Shaping a minibinder against a Paenibacillus FeoA-like protein

A protein surface that mixes exposed backbone, hydrophobic side chains and charged groups poses a compound problem. A partner has to satisfy the backbone's hydrogen bonds and cover the hydrophobic patches without burying a charge uncompensated. The site considered here, on the ferrous iron transporter FeoA-like domain-containing protein from Paenibacillus, was of this kind. All structures and binding outcomes below were predicted by computation, with no measured affinities behind them.

The target sequence was: MHPCRCCLLGLKPGTPCAITQIGNMDPILKRRLADLGIREGSRVVVKRYCLWGGPVTLEYAGQLLGIRQKEAAHIEVAVS

The starting minibinder, 73 residues long, was: SPKKEERRYLLLFLKEIASDYIKNKEKKPRKVYFIDKYGKKHVFWRGTLFPKDGKVIIKVKNKGKKETFAYSQ

Here is the predicted structure of the unmutated complex.
Amino acid sequence: MHPCRCCLLGLKPGTPCAITQIGNMDPILKRRLADLGIREGSRVVVKRYCLWGGPVTLEYAGQLLGIRQKEAAHIEVAVS
Amino acid sequence: SPKKEERRYLLLFLKEIASDYIKNKEKKPRKVYFIDKYGKKHVFWRGTLFPKDGKVIIKVKNKGKKETFAYSQ
Repeated sequence: MHPCRCCLLGLKPGTPCAITQIGNMDPILKRRLADLGIREGSRVVVKRYCLWGGPVTLEYAGQLLGIRQKEAAHIEVAVS
Repeated sequence: SPKKEERRYLLLFLKEIASDYIKNKEKKPRKVYFIDKYGKKHVFWRGTLFPKDGKVIIKVKNKGKKETFAYSQ
């Protein structure tokens, strides 16, 4: 059975999820995420969205990460 | 300019995190990262973002100049 695939940016803040695919994000940005230990299978929580396409704030392993929503749009997740 | 816009997003992101801590008394993160559109990783440690006096003081360099902004409860 195929897991539910949805965009990270469609989640209500506070919803735990697991990254299923990072997609065609800029390779440099993928590398930065990998440097932080964020890859397929990583559990994250969306903490908040900034208005007007600004940053999204993710929580991972007790740390916070901001990335632009335009870049985060490449991230697919599964809600547990 | 694109770099000025990116700096504005960084400062907005940091302001919102500080507000969450002050307003909601959220658990202070050990580290906060921001990855800009150029792939640069900006790292902010708990002691830098949340000093003991309850103010958030953020120092940003721009072409050799240091800019500081602070906000409090």

In the starting model, the binder's first strand lay alongside a target strand, with binder K31, Y33 and I35 making backbone hydrogen bonds to target L64 and G66. The binder's first helix covered the neighboring surface around target C50 and P55 and formed salt bridges with target R48 and R68. Each design was compared with the parent sequence, meaning the best one up to that point.

The first design combined F13V and D20E, both in the binder's first helix, and was predicted to bind better. F13 had spread across target P55, T57, L65 and G66, whereas the smaller valine rested only on P55. D20 had formed a salt bridge with target R48, which E20 only grazed. Elsewhere, binder R30 gained a salt bridge to target E59 and a hydrogen bond to the backbone of target G62. The binder may have settled into a better position, although this comparison could not separate the swaps. Both were carried forward.

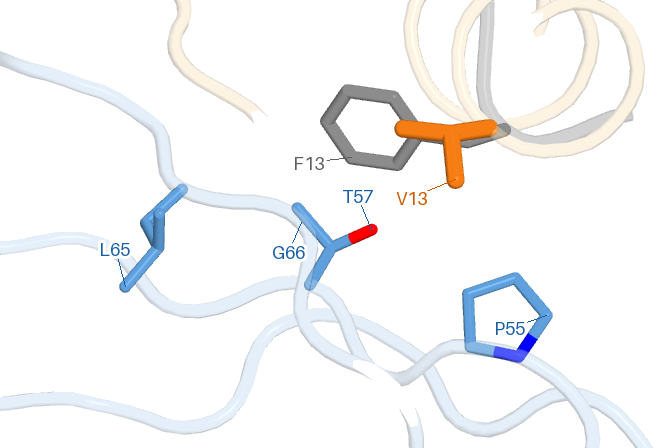
The F13V swap is shown with the old side chain in gray, the new one in orange, and target P55, T57, L65 and G66 in blue. These views use one predicted model apiece and draw its polar contacts as dashes; the text goes by what most predictions agree on, which may be fewer bonds.

Y33H in the first strand, together with H42Y in the second, ranked far lower. In the parent sequence, Y33 had lain against target L36 and hydrogen-bonded to target Q63, while H42 had hydrogen-bonded to target D26 and nestled against target I28 and L29. The new design could not be placed reliably on the target, so neither its contacts nor the share of each swap could be read.

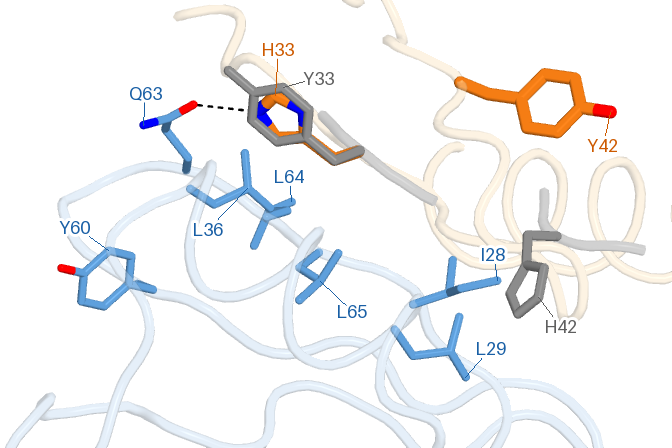
Y33H and H42Y are shown with target residues including I28, L29, L36 and Q63.

H42F alone was predicted to bind far worse. Phenylalanine kept an aromatic ring but lacked the nitrogens that let histidine hydrogen-bond to target D26, and it held no lasting contact with the target. Binder I35 also lost its packing against target L33 and I67. The polar ring of histidine therefore seemed to anchor this part of the second strand, and H42 stayed.

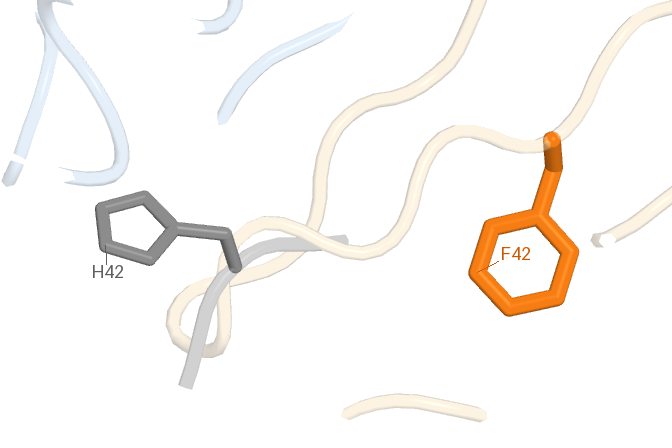
H42F is shown with the old binder laid onto the new pose and no target residue near enough to be drawn.

The swap F44R, farther along the second strand, was predicted to be harmful. Phenylalanine had leaned on target R32 and L36. Arginine still touched R32 but gave up L36 and brought one positive charge close to another. Repulsion was a likely cause, and the swap was dropped.

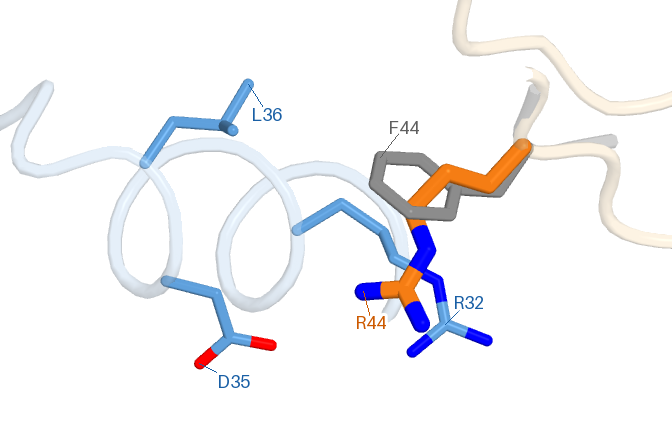
F44R is shown beside target R32, D35 and L36.

With Y9D in the first helix, the design ranked far higher. Tyrosine had covered target G54, P55 and R68 and hydrogen-bonded to R68, while aspartate kept only the P55 contact. Meanwhile binder D36 gained a hydrogen bond to the backbone of target R68, and binder I35 reached target R32. Removing the ring may have let the strand seat more closely, and a negative charge plausibly suited the neighborhood of an arginine. This design became the parent sequence.

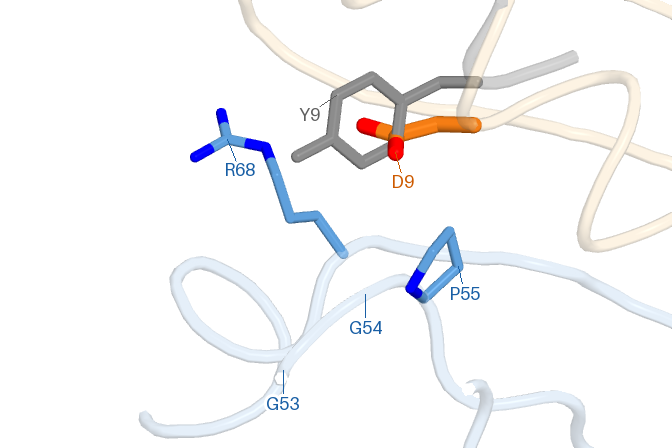
Y9D is shown with target G53, G54, P55 and R68.

I17W, in the same helix, was predicted to be very harmful. Isoleucine had fitted against target T57 and L64, close to where the strands paired, and with tryptophan no dependable binding arrangement emerged. The large indole probably did not fit that space. I17 was retained.

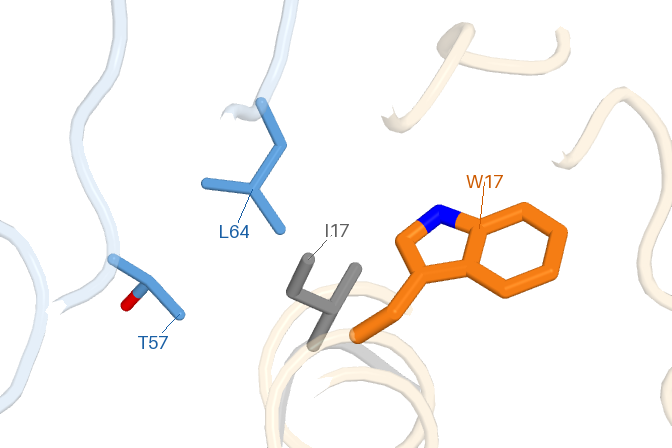
I17W is shown near target T57 and L64.

The design carrying K37Y, in the first strand, was predicted to bind far worse. Tyrosine preserved the contact with target L29 and the backbone hydrogen bond to target R68, but lost lysine's packing and salt bridge with target D26. As with H42F, a large setback accompanied the loss of a partner for D26, suggesting that this acidic group needed polar company. Lysine was kept.

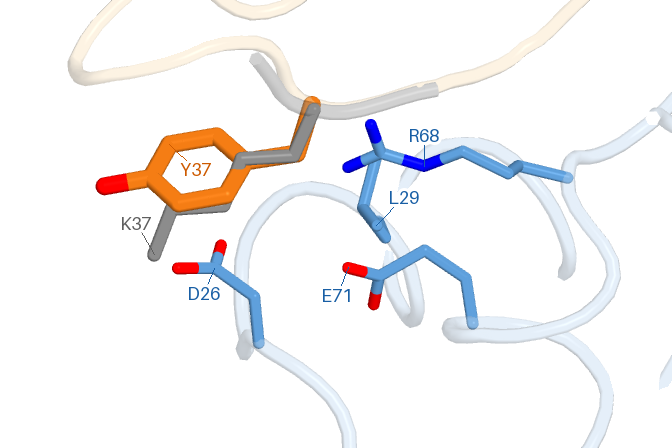
K37Y is shown among target D26, L29, R68 and E71.

Together, D9E and K31R ranked far lower. Binder D9 had rested on target P55, and binder K31 had touched target Q63 while pairing its backbone with target L64. Both swaps conserved charge, yet the modelled complex was too uncertain to interpret. The contacts offered no explanation, and neither swap was adopted.

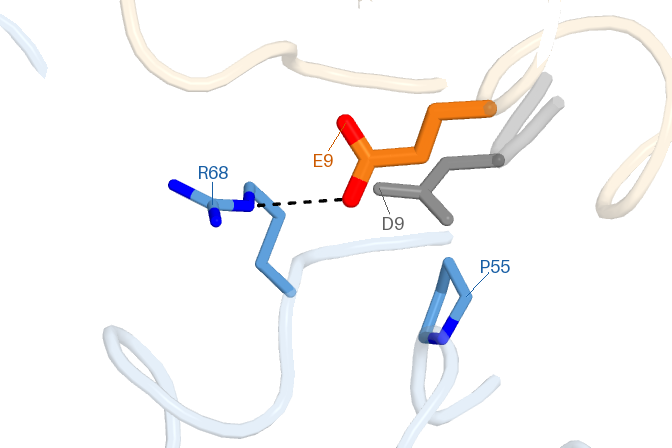
D9E is shown beside target P55 and R68.

Y33L and I35F, both in the first strand, gave a design predicted to bind worse. The backbone pairing survived, and leucine still met target L36, Q63 and L65, but tyrosine's hydrogen bond to Q63 was gone. Phenylalanine added contacts with target L33 and L36 to those isoleucine had made with target R32 and L65. Either the missing hydrogen bond or crowding by the new ring could have been responsible. The parent sequence stood.

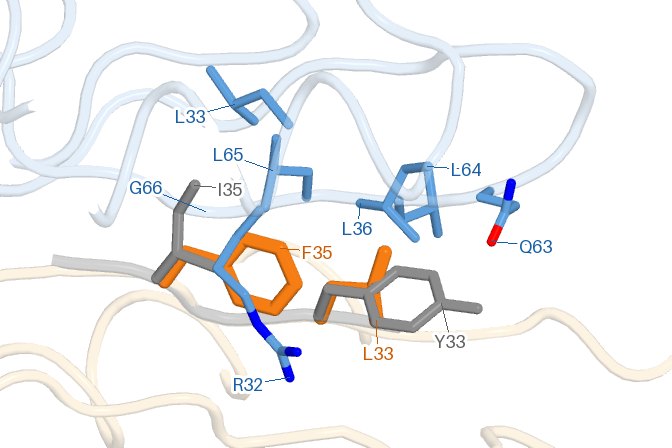
Y33L and I35F are shown with target residues including R32, L33, L36, Q63 and L65.

E20D, which restored the starting residue at this helix position, was predicted to be strongly harmful. Glutamate had only brushed target K47, whereas aspartate packed and formed a salt bridge with target R48. Binder E5 and D9 also gained salt bridges to target R68, but binder V13, E16 and I17 lost their packing on target G66, C50 and T57, respectively. The shorter side chain may have drawn the helix out of its better seat. E20 was kept, and the result suggested that it had contributed to the first design's gain.

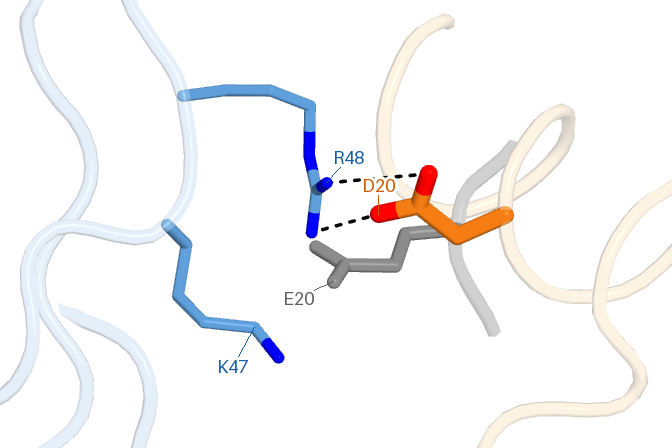
E20D is shown with target K47 and R48.

A design with D9S and E16R ranked far below the parent sequence. Serine touched target P55 as aspartate had. E16 had packed on target C50 and formed a salt bridge with target R48; arginine instead lay against target R48 and Y49 and hydrogen-bonded to the backbone of P55. Binder I17 lost contact with target L64. Making the helix more positive probably suited the target's arginines poorly, but neither swap could be blamed alone, and both were discarded.

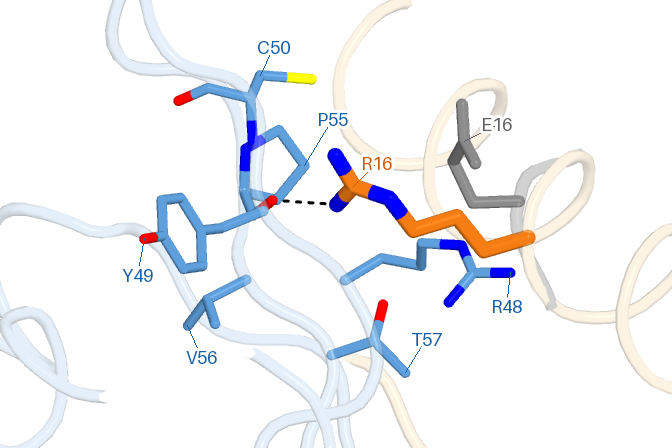
E16R is shown with target residues including R48, Y49, C50 and P55.

D36G, in the first strand, was predicted to be helpful. Aspartate had engaged target R68 through packing, a salt bridge and a hydrogen bond to its backbone, but had also sat near the like charge of target E71. Glycine merely skimmed target L29. Target R68 now paired with binder E5 and D9, and binder F34 gained target P55, although some packing was lost elsewhere. Relief of repulsion, or the greater freedom of a glycine backbone, may have outweighed the losses. The swap joined the parent sequence.

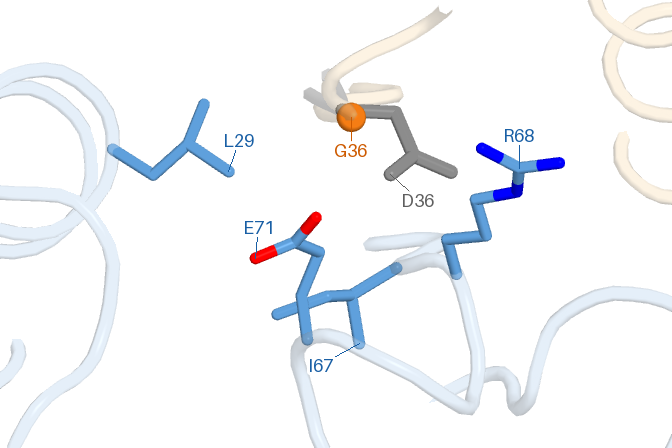
D36G is shown with target L29, I67, R68 and E71.

F44W left the ranking about where it was. Tryptophan stayed against target R32 and exchanged the contact with target L36 for one with target D35. This position apparently had room for a larger ring but gained nothing from it, so F44 remained.

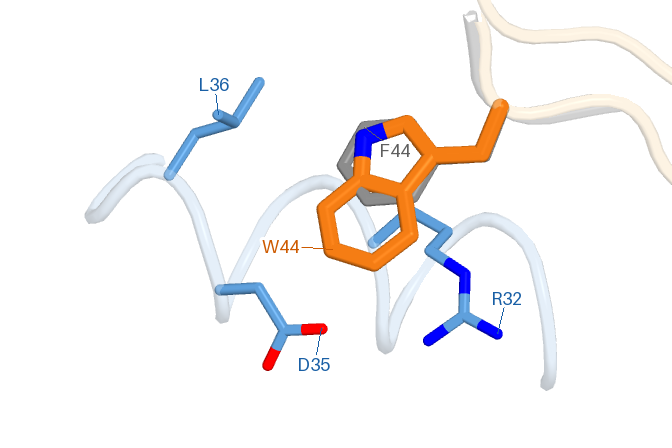
F44W is shown near target R32, D35 and L36.

The pair L12K and F34D was predicted to be harmless. In the helix, lysine kept leucine's contact with target C50 and touched target P55 in place of W52. In the strand, aspartate traded phenylalanine's packing on target P55 and G66 for a salt bridge with target R68. Gains and losses may have balanced, and the parent sequence was unchanged.

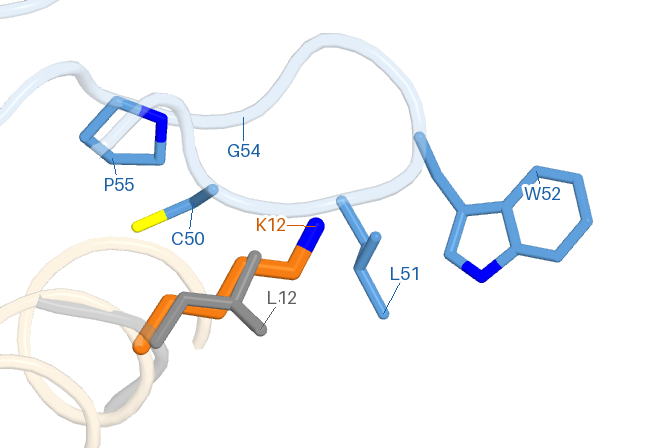
L12K is shown with target C50, L51, W52, G54 and P55.

With L12R and E16L, predicted binding was about the same. Arginine left target W52 but held target C50 and hydrogen-bonded to the backbone of target L51. Leucine packed against target R48 and C50 without glutamate's salt bridge, and binder E20 took up pairing with R48. That substitute pairing may have offset the loss. Neither swap was carried forward.

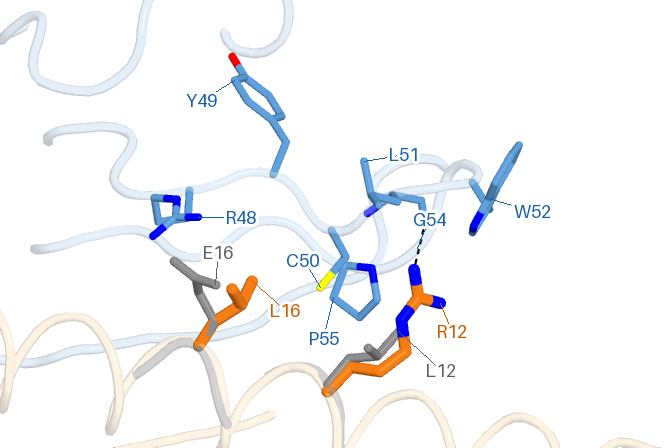
L12R and E16L are shown with target residues including R48, C50, L51 and W52.

F44Y ranked roughly level with the parent sequence and was not adopted. Tyrosine retained target R32 and lost target L36. Because both tyrosine and tryptophan gave up L36 without penalty, the earlier cost of arginine more likely came from its charge or its lack of an aromatic ring.

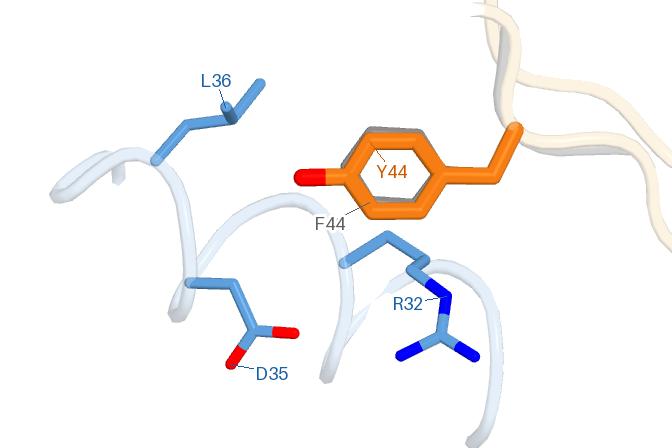
F44Y is shown alongside target R32, D35 and L36.

The helix swap E16S was predicted to be harmless. Serine lost the salt bridge to target R48 and made only glancing contact with target R48, C50 and T57. The bridge seemed to contribute little, as is common when water competes for charged groups. With no gain, the parent sequence stayed as it was.

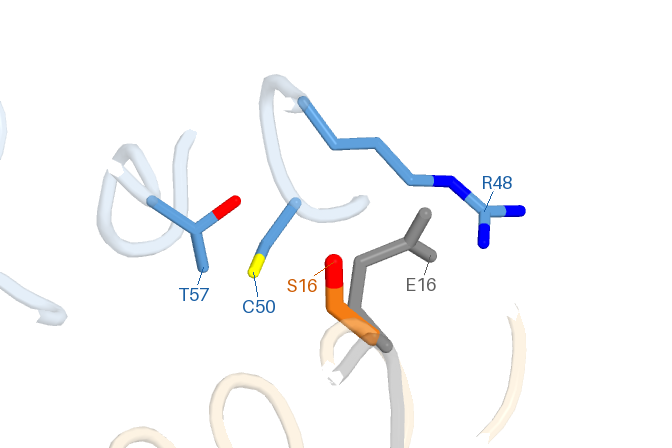
E16S is shown with target R48, C50 and T57.

E5K, a charge reversal near the start of the first helix, made little difference to predicted binding. The salt bridge to target R68 disappeared, and lysine scarcely reached that residue. Its flexible side chain could presumably keep the like charges apart. E5 was left in place.

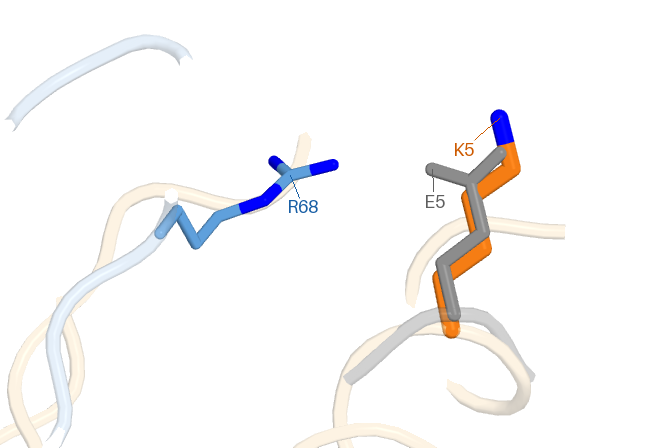
E5K is shown beside target R68.

The E16N design ranked about the same as the parent sequence and did not replace it. Asparagine lay against target R48 without a salt bridge and lost target C50, while binder I17 regained target T57. As with serine and leucine, a neutral residue appeared sufficient here.

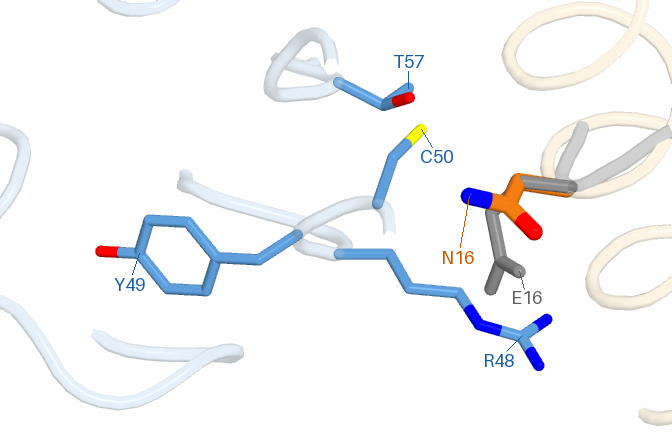
E16N is shown with target R48, Y49, C50 and T57.

The best design overall carried Y9D, F13V, D20E and D36G. It ranked far higher than the start, and its interface was predicted with confidence.

Its sequence was: SPKKEERRDLLLVLKEIASEYIKNKEKKPRKVYFIGKYGKKHVFWRGTLFPKDGKVIIKVKNKGKKETFAYSQ

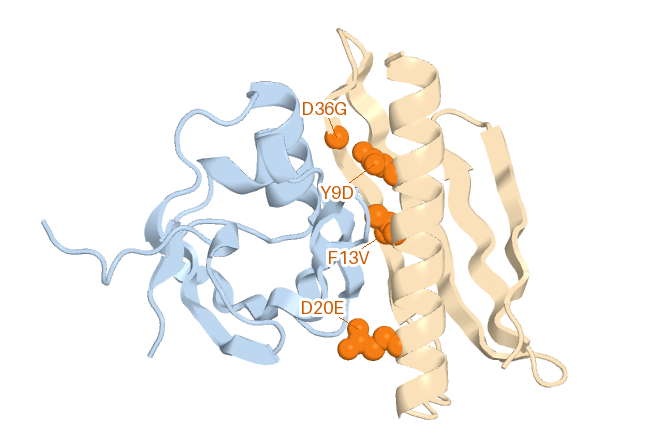
The whole final complex is shown with the target in pale blue, the binder in pale orange, and the side chains that differ from the start as orange spheres.

Taken together, the predictions favored a binder that paired its backbone with target L64 and G66 through binder positions 31, 33 and 35, with tyrosine at 33 and isoleucine at 35 preferred to the leucine and phenylalanine combination. They favored polar partners for target D26, supplied by binder H42 and K37, and an uncharged aromatic ring at binder position 44 against target R32. Elsewhere in the binder they favored aspartate over tyrosine at 9, isoleucine over tryptophan at 17, glutamate over aspartate at 20, and glycine over aspartate at 36. Valine served at 13, though it was never tested alone.

Binder position 5 tolerated a charge reversal and position 16 accepted neutral residues, while 12 and 34 tolerated change in the pairs tried. The changes the predictions disfavored were bulky rings at binder positions 9 and 17, a positive charge at 44, a shorter acid at 20, and removal of either partner of target D26. Added contacts and salt bridges were no guarantee of better predicted binding, which seemed to depend more on letting the helix and strand sit well on the target together.